The target is an HTH dtxR-type domain-containing protein from Collinsella.

Target sequence: MALRESGEDYLESIYVLSQRQGIVRSIDVAEYLGVTKASVSKAMATLENNGYVEMGKRDVHLTERGLEVARQMWERHCFFVGLLEDAGVSAEVASQEGCHMEHCLSEESFEKLRAMLGRDGASAPIMTD

Starting binder sequence: QSWLSFAKYGSLKDLTREQQIQFYQSLVDYFVSEARRTGSPDKRRGKRNLAALFEFLKREVEQ

This is the structural model for those sequences.
């Protein structure tokens, strides 16, 4: 695993799942990302050691540091998926391709790109519906 | 990053059609260059996907 990129995907998945269901378990993350429980267990240990998550008895929680990363990644995900869907790409393909795009920009560059593209009043934020 | 120079204009709708084409072309060029310098297959794919997206958006303006 590319340690930083896959770590960001894990944090994002925990964030998304927590919004949908509240309590997030490692099995939920495994199913969401399509990876093995063993891969999740290894990733969670690394993320916990680095201060991004806290492992409870039966669940995982984002720390403040982890939540900051997860929120940034989710914003980028929605932005790029929205651009692709507006271009006519299917939702499934847009989600797959968007996942590879969200890690490619610094936060500063992403904010400027979004400001350039997302200020069209006739085109609501690219992440509409 | 030459595409960043377009930030002074505010947003896409504040650009002329020709400036929009130039803006998108500068993004294509940037991500093509970044992909060439990227060794990680997943990161390279992401940068190539970004270049392809901005090429598509450029072509829509050109029509």

All the structures and binding effects described here come from computation, not from measurement.

## Step 1: Q1Y

Per the model, Q1Y probably lowers affinity for the target. Q1, at the very start of the binder, only grazes the target's S109, and the tyrosine finds no lasting contact at all. An aromatic ring has little to offer without a surface to lie against, though such a small contact change doesn't fully explain the drop. The starting binder remains the template, the best design so far, on which each new mutation is made.

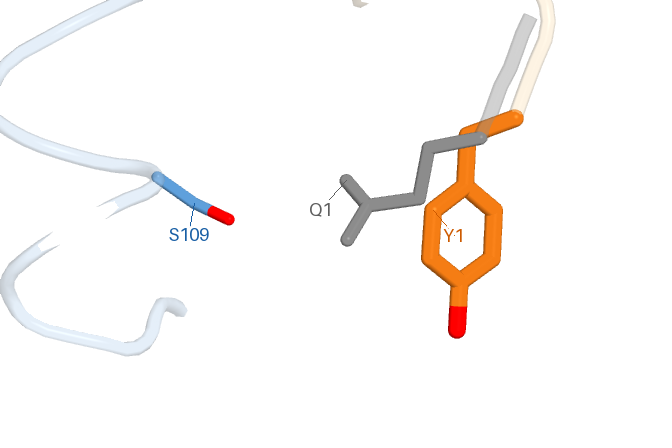
Q1Y near the target's S109, with the old side chain in gray, the new one in orange and the target residue in blue. Here and below, any dashes link polar atoms that lie close in one sampled model; a bond that most other predictions lack is treated as absent in the text.

## Step 2: L15E

Next is the binder carrying L15E, which is predicted to fall far short of the template in binding. L15 sits in a binder loop and just brushes the target's M116. With glutamate there, the binder can't be placed on the target with any confidence. The leucine may help organize a nonpolar cluster around the loop, where a charge would be costly to bury. L15 stays.

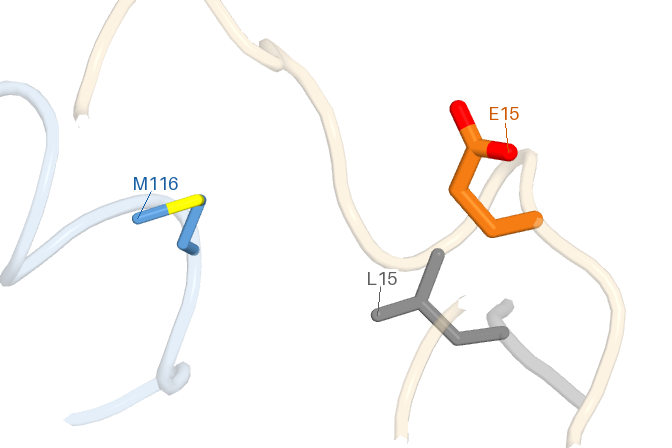
L15E, shown with the target's M116.

## Step 3: D42E

So here's the deal with the D42E variant: it is expected to bind about the same. D42, in the binder's third helix, makes glancing contact with the target's E5 and H100. Glutamate keeps the negative charge on a longer arm and puts it near E5, which is also negative. The swap offers no new attraction, and the template is unchanged.

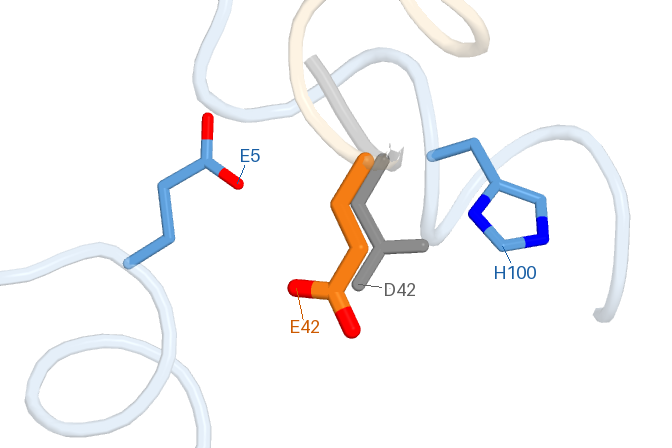
D42E beside the target's E5 and H100.

## Step 4: F56H

Relative to the template, F56H makes the predicted interaction stronger. F56, in the binder's third helix, rests against the target's A87, and histidine does the same, so the contacts don't explain the gain. One possibility is that a small alanine covers only part of the ring, leaving an exposed face better suited to a polar side chain. F56H joins the template.

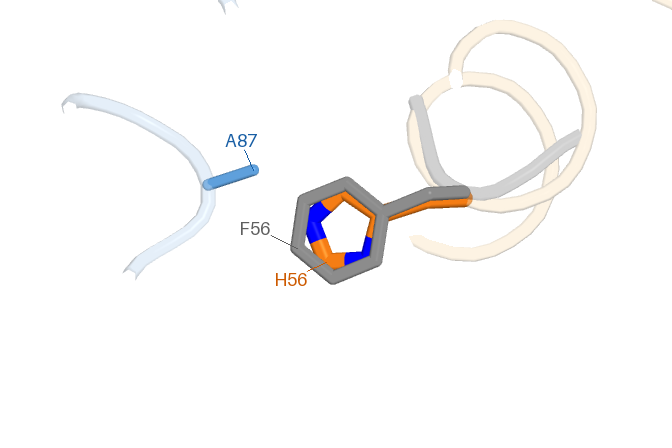
F56H against the target's A87.

## Step 5: F23Y

Carrying F23Y, the binder is predicted to attach about as firmly as before. F23 reaches from the binder's second helix to the target's M116, and tyrosine preserves that contact. Aromatic rings pair well with methionine, so the ring probably does the work while the added hydroxyl is simply tolerated. The template keeps F23.

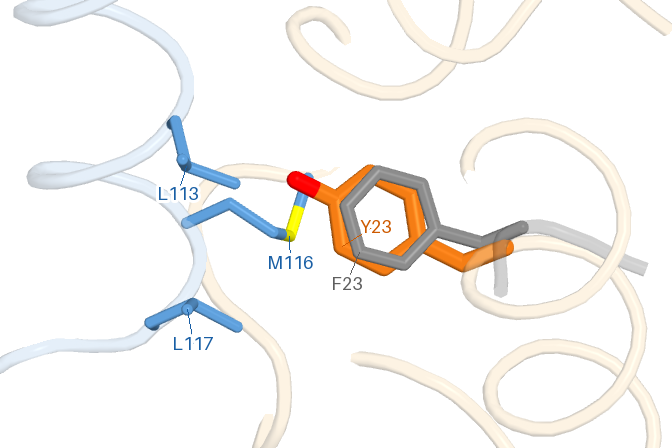
F23Y among the target's L113, M116 and L117.

## Step 6: K47N

According to the model, K47N probably boosts affinity. Both lysine and asparagine lie against the target's C104 from this spot in the third helix. Elsewhere, the binder's F54 gains contact with the target's L117, while binder D42 ends up near the like-charged target E5. The shorter, neutral side chain may let the helix settle better on the hydrophobic surface. K47N is carried forward with F56H.

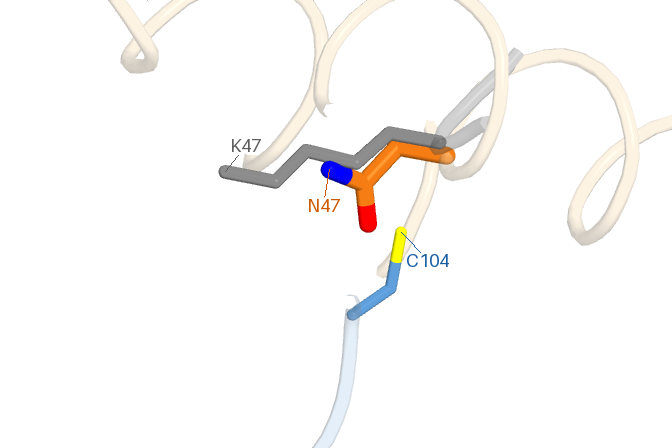
K47N next to the target's C104.

## Step 7: F6V

Here we have the binder carrying F6V, which underperforms the template in modelled binding. F6, in the binder's first helix, only skims the target's M116, as does valine. What disappears is the contact between the binder's S11 and that methionine. The large ring may support the following loop in a way that a small, branched valine can't. The mutation is dropped.

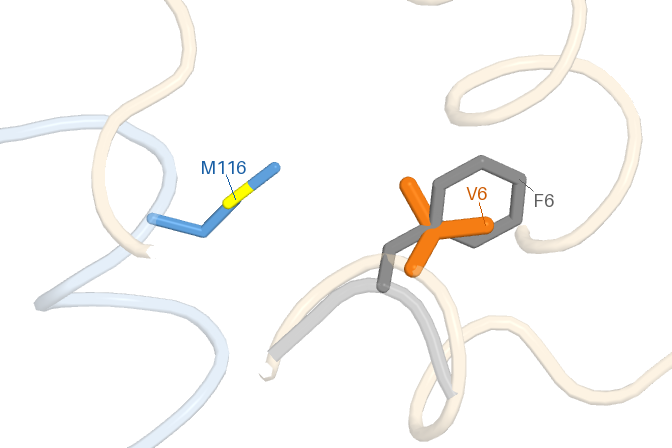
F6V, shown with the target's M116.

## Step 8: E60Q

The story with the E60Q variant is that its predicted binding is about the same. Position 60 lies late in the binder's third helix, and neither glutamate nor glutamine keeps up a contact with the target. Removing a charge that has no partner across the interface appears to matter little. The template keeps E60.

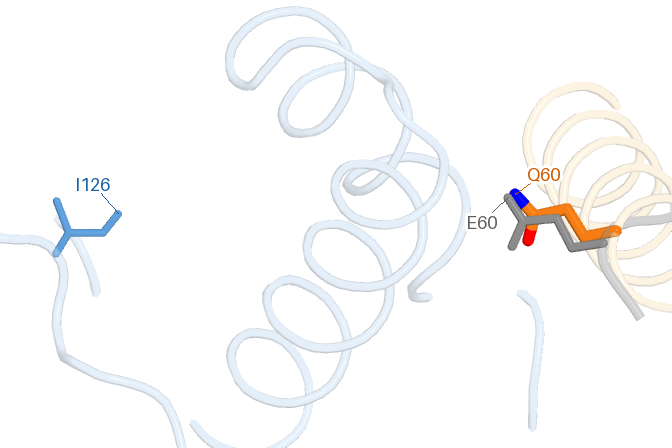
E60Q, shown with the target's I126.

## Step 9: G10M

Compared with the template, G10M weakens the computed interaction. The binder's loop glycine grazes the target's M116, and methionine manages only light contact with target A115 and M116. Binder S11 again loses its hold on that M116.

Farther away, the target's E97 gains a salt bridge from binder R45 and a hydrogen bond from binder N49, but these evidently don't compensate. Glycine allows backbone shapes that other residues resist, and this loop may need one. G10 stays.

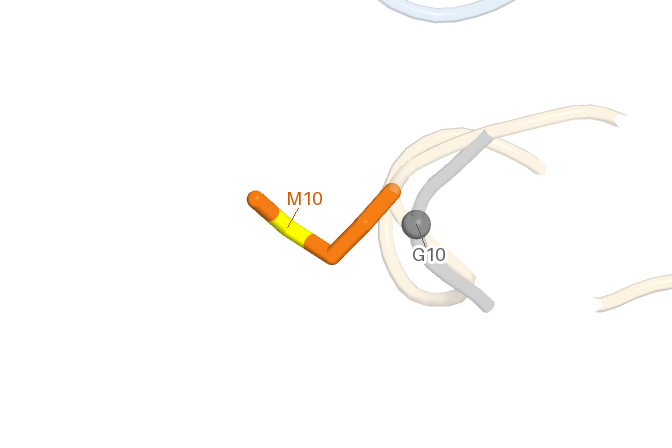
G10M, with no target residue near enough to be drawn.

## Step 10: A7S

With A7S, the binder is expected to hold on with about equal firmness. A7, in the binder's first helix, sits at the fringe of the target's M116, and serine makes the same faint contact. The two are similar in size, and the hydroxyl picks up no hydrogen bond to the target. The template is unchanged.

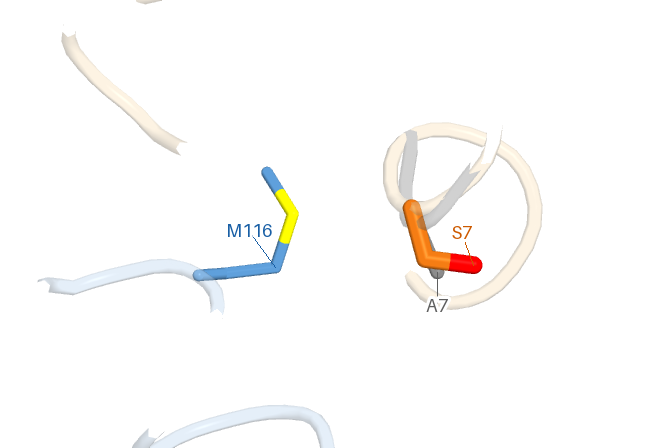
A7S near the target's M116.

## Step 11: L12W

Per the model, L12W likely reduces affinity. The binder's L12 ties its loop to the target's M116 through a hydrogen bond between the two backbones. Tryptophan keeps that bond and adds contact with target L117.

Its neighbors rearrange, however. Binder F54 trades target L117 for L83, binder L53 picks up target L84, and binder S11 loses target M116. The bulky ring seems to win its place by displacing other useful contacts. L12 stays.

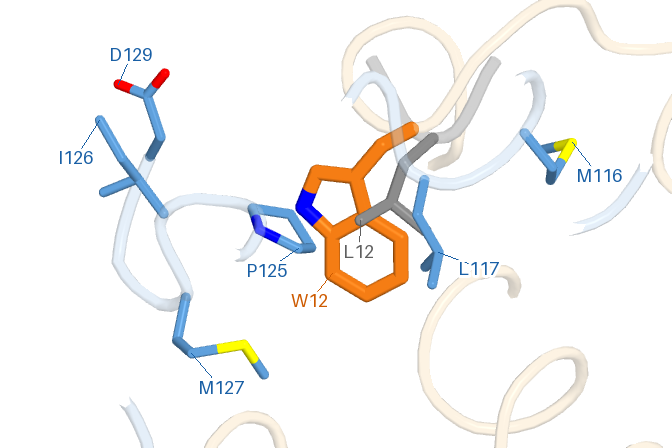
L12W among the target's M116, L117, P125, I126, M127 and D129.

## Step 12: W3H

Now comes the binder carrying W3H, which is predicted to bind far worse than the template. From the binder's first helix, W3 lies across the target's S109 and L113, whereas histidine makes no stable contact. Binder F6 moves onto target K112 and L113, but binder L4 loses target K112 and binder S11 loses target M116. Tryptophan's broad ring probably anchors this helix, and histidine looks too small and polar to stand in. W3 stays.

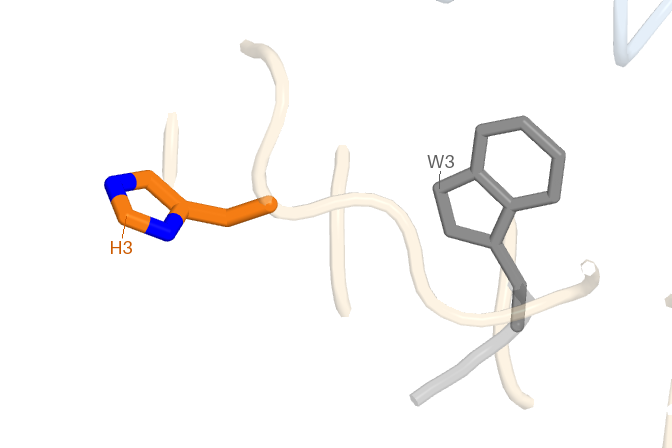
W3H, with the old binder overlaid on the new pose and no target residue near enough to be drawn.

## Step 13: L57W

Here's the deal with L57W: modelled binding comes out about the same. L57, in the binder's third helix, has no regular target partner, while tryptophan reaches the target's L83 and A124.

The whole binder shifts as well. Its A7, L12 and R17 meet the target's K112, A124 and M127, respectively, but its F31 leaves target L105, and its D42 and K43 move off target E5. Gains in one area seem to cancel losses in another, and the mutation isn't kept.

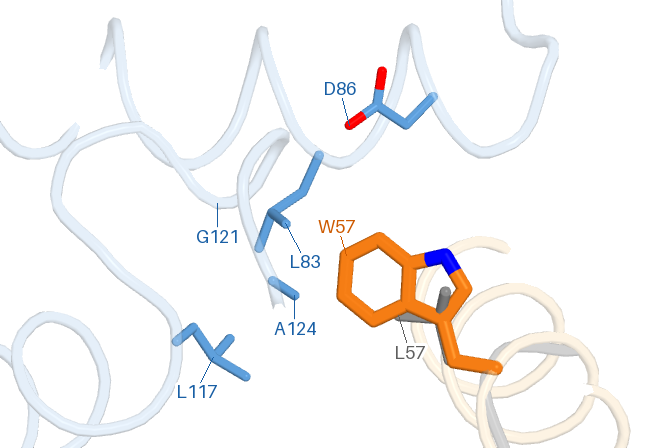
L57W with the target's L83, D86, L117, G121 and A124, the old binder overlaid on the new pose.

## Step 14: L57K

Relative to the template, L57K makes the predicted interaction weaker. Where leucine has no lasting contact, lysine brushes the target's D86 without forming a salt bridge. Binder N49 gains a hydrogen bond to target E97, binder L53 swaps target M101 for L84, and binder D42 moves away from target E5. Since leucine and tryptophan do about equally well, this position may prefer a hydrophobic side chain to an unpaired charge. L57 stays.

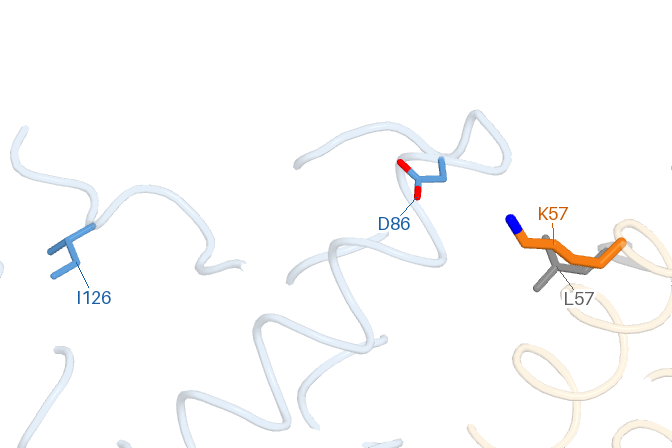
L57K, shown with the target's D86 and I126.

## Step 15: L15G

Carrying L15G, the binder is expected to attach far less firmly. Glycine gives up the leucine's slight contact with the target's M116, and binder S11 also loses that methionine, although binder L12 now leans on it. Both removing this side chain and charging it, as in L15E, are very costly. That suggests the leucine's hydrophobic bulk holds the binder's loop in shape, even though it hardly meets the target. The template keeps L15.

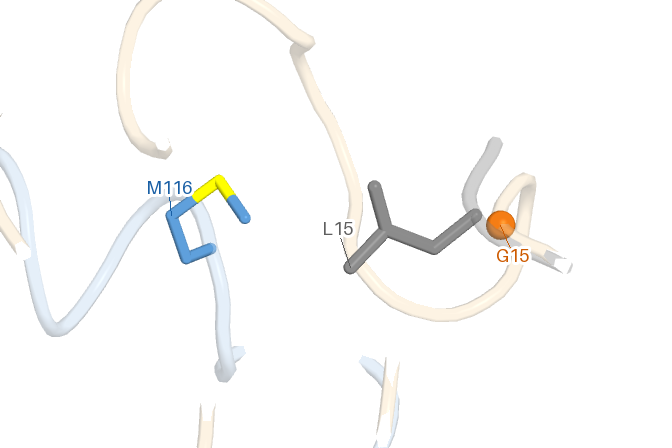
L15G, shown with the target's M116.

## Step 16: A7E

By the model's account, A7E probably leaves affinity about where it is. In place of alanine's faint contact with the target's M116, glutamate forms a salt bridge with target K112, which binder W3 now touches too. Salt bridges near solvent often repay little more than the cost of pulling water off both charges, which may be the case here. A7 stays.

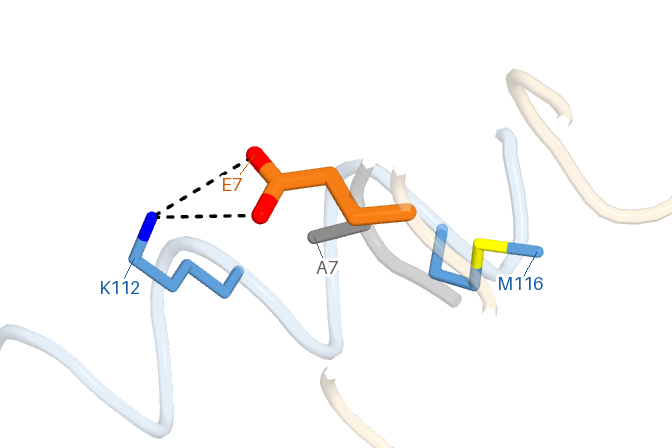
A7E beside the target's K112 and M116.

## Step 17: K43H

Take the binder carrying K43H, which roughly matches the template in predicted binding. K43, in the binder's third helix, lies along the target's E5 and forms a salt bridge with it. Histidine stays against E5 and makes a hydrogen bond instead. One polar interaction appears to substitute for the other, and the template keeps K43.

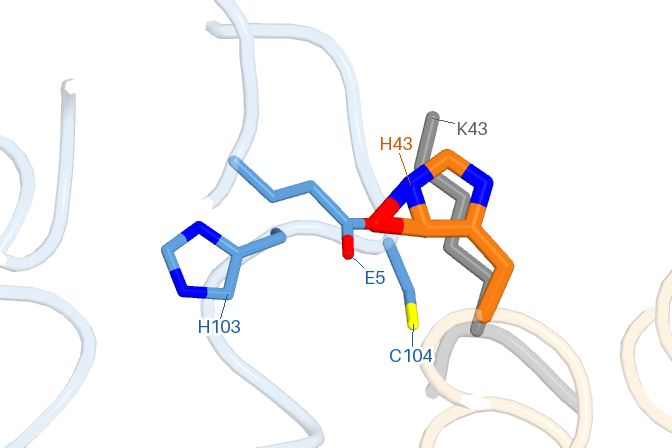
K43H near the target's E5, H103 and C104.

## Step 18: N49E

As for the N49E variant, it is predicted to bind the target better. N49, in the binder's third helix, rests on the target's M101. The longer glutamate lies against target E97 and H100 instead, and hydrogen bonds to that histidine. Binder Q20 and L53 also gain contact with target I126 and L84, respectively, while binder K43 no longer lies along target E5.

The new charge sits close to the negative E97, normally a drawback, but the hydrogen bond and added packing may outweigh it. N49E is kept.

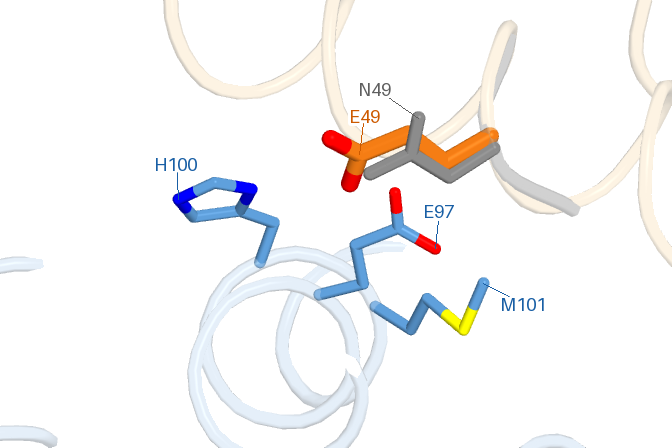
N49E with the target's E97, H100 and M101.

## The final design

The best design overall combines F56H, K47N and N49E, all in the third helix. It is predicted to bind far better than the starting binder, and its interface is modelled with confidence.

Final binder sequence: QSWLSFAKYGSLKDLTREQQIQFYQSLVDYFVSEARRTGSPDKRRGNRELAALFEHLKREVEQ

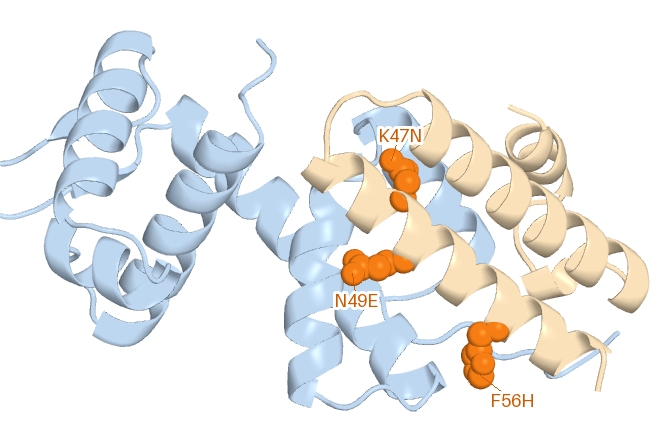
The final complex, with the target in pale blue, the binder in pale orange and the side chains that differ from the start as orange spheres.

## What this target wants

The predictions favor a hydrophobic center built from all three binder helices. W3 covers the target's S109, K112 and L113, with binder L4 alongside. In the second helix, F23 meets target M116 and L117, L27 meets target L113, and F31 meets target L105. In the third, L50 and L53 cover the target's F80, L83, L84, M101 and C104, while F54 meets target L113 and L117. Of these binder positions, only 3 and 23 are varied: the first favors tryptophan over histidine, and the second accepts phenylalanine or tyrosine.

Around that center, the predictions favor polar side chains on the binder: asparagine at 47 against target C104, glutamate at 49 bonding to target H100, and histidine at 56 on target A87. Binder positions 7, 42, 43 and 60 tolerate the mutations tried without benefiting.

They also favor preserving the binder loop beside the target's M116, with glycine at 10 and leucines at 12 and 15. Every mutation that costs binder S11 its contact with that methionine lowers predicted affinity, though the loss may only be a sign of a disturbed loop. The changes to avoid are extra bulk at 10 or 12, a charged or missing side chain at 15, smaller replacements for the rings at 3 and 6, tyrosine at 1 and lysine at 57.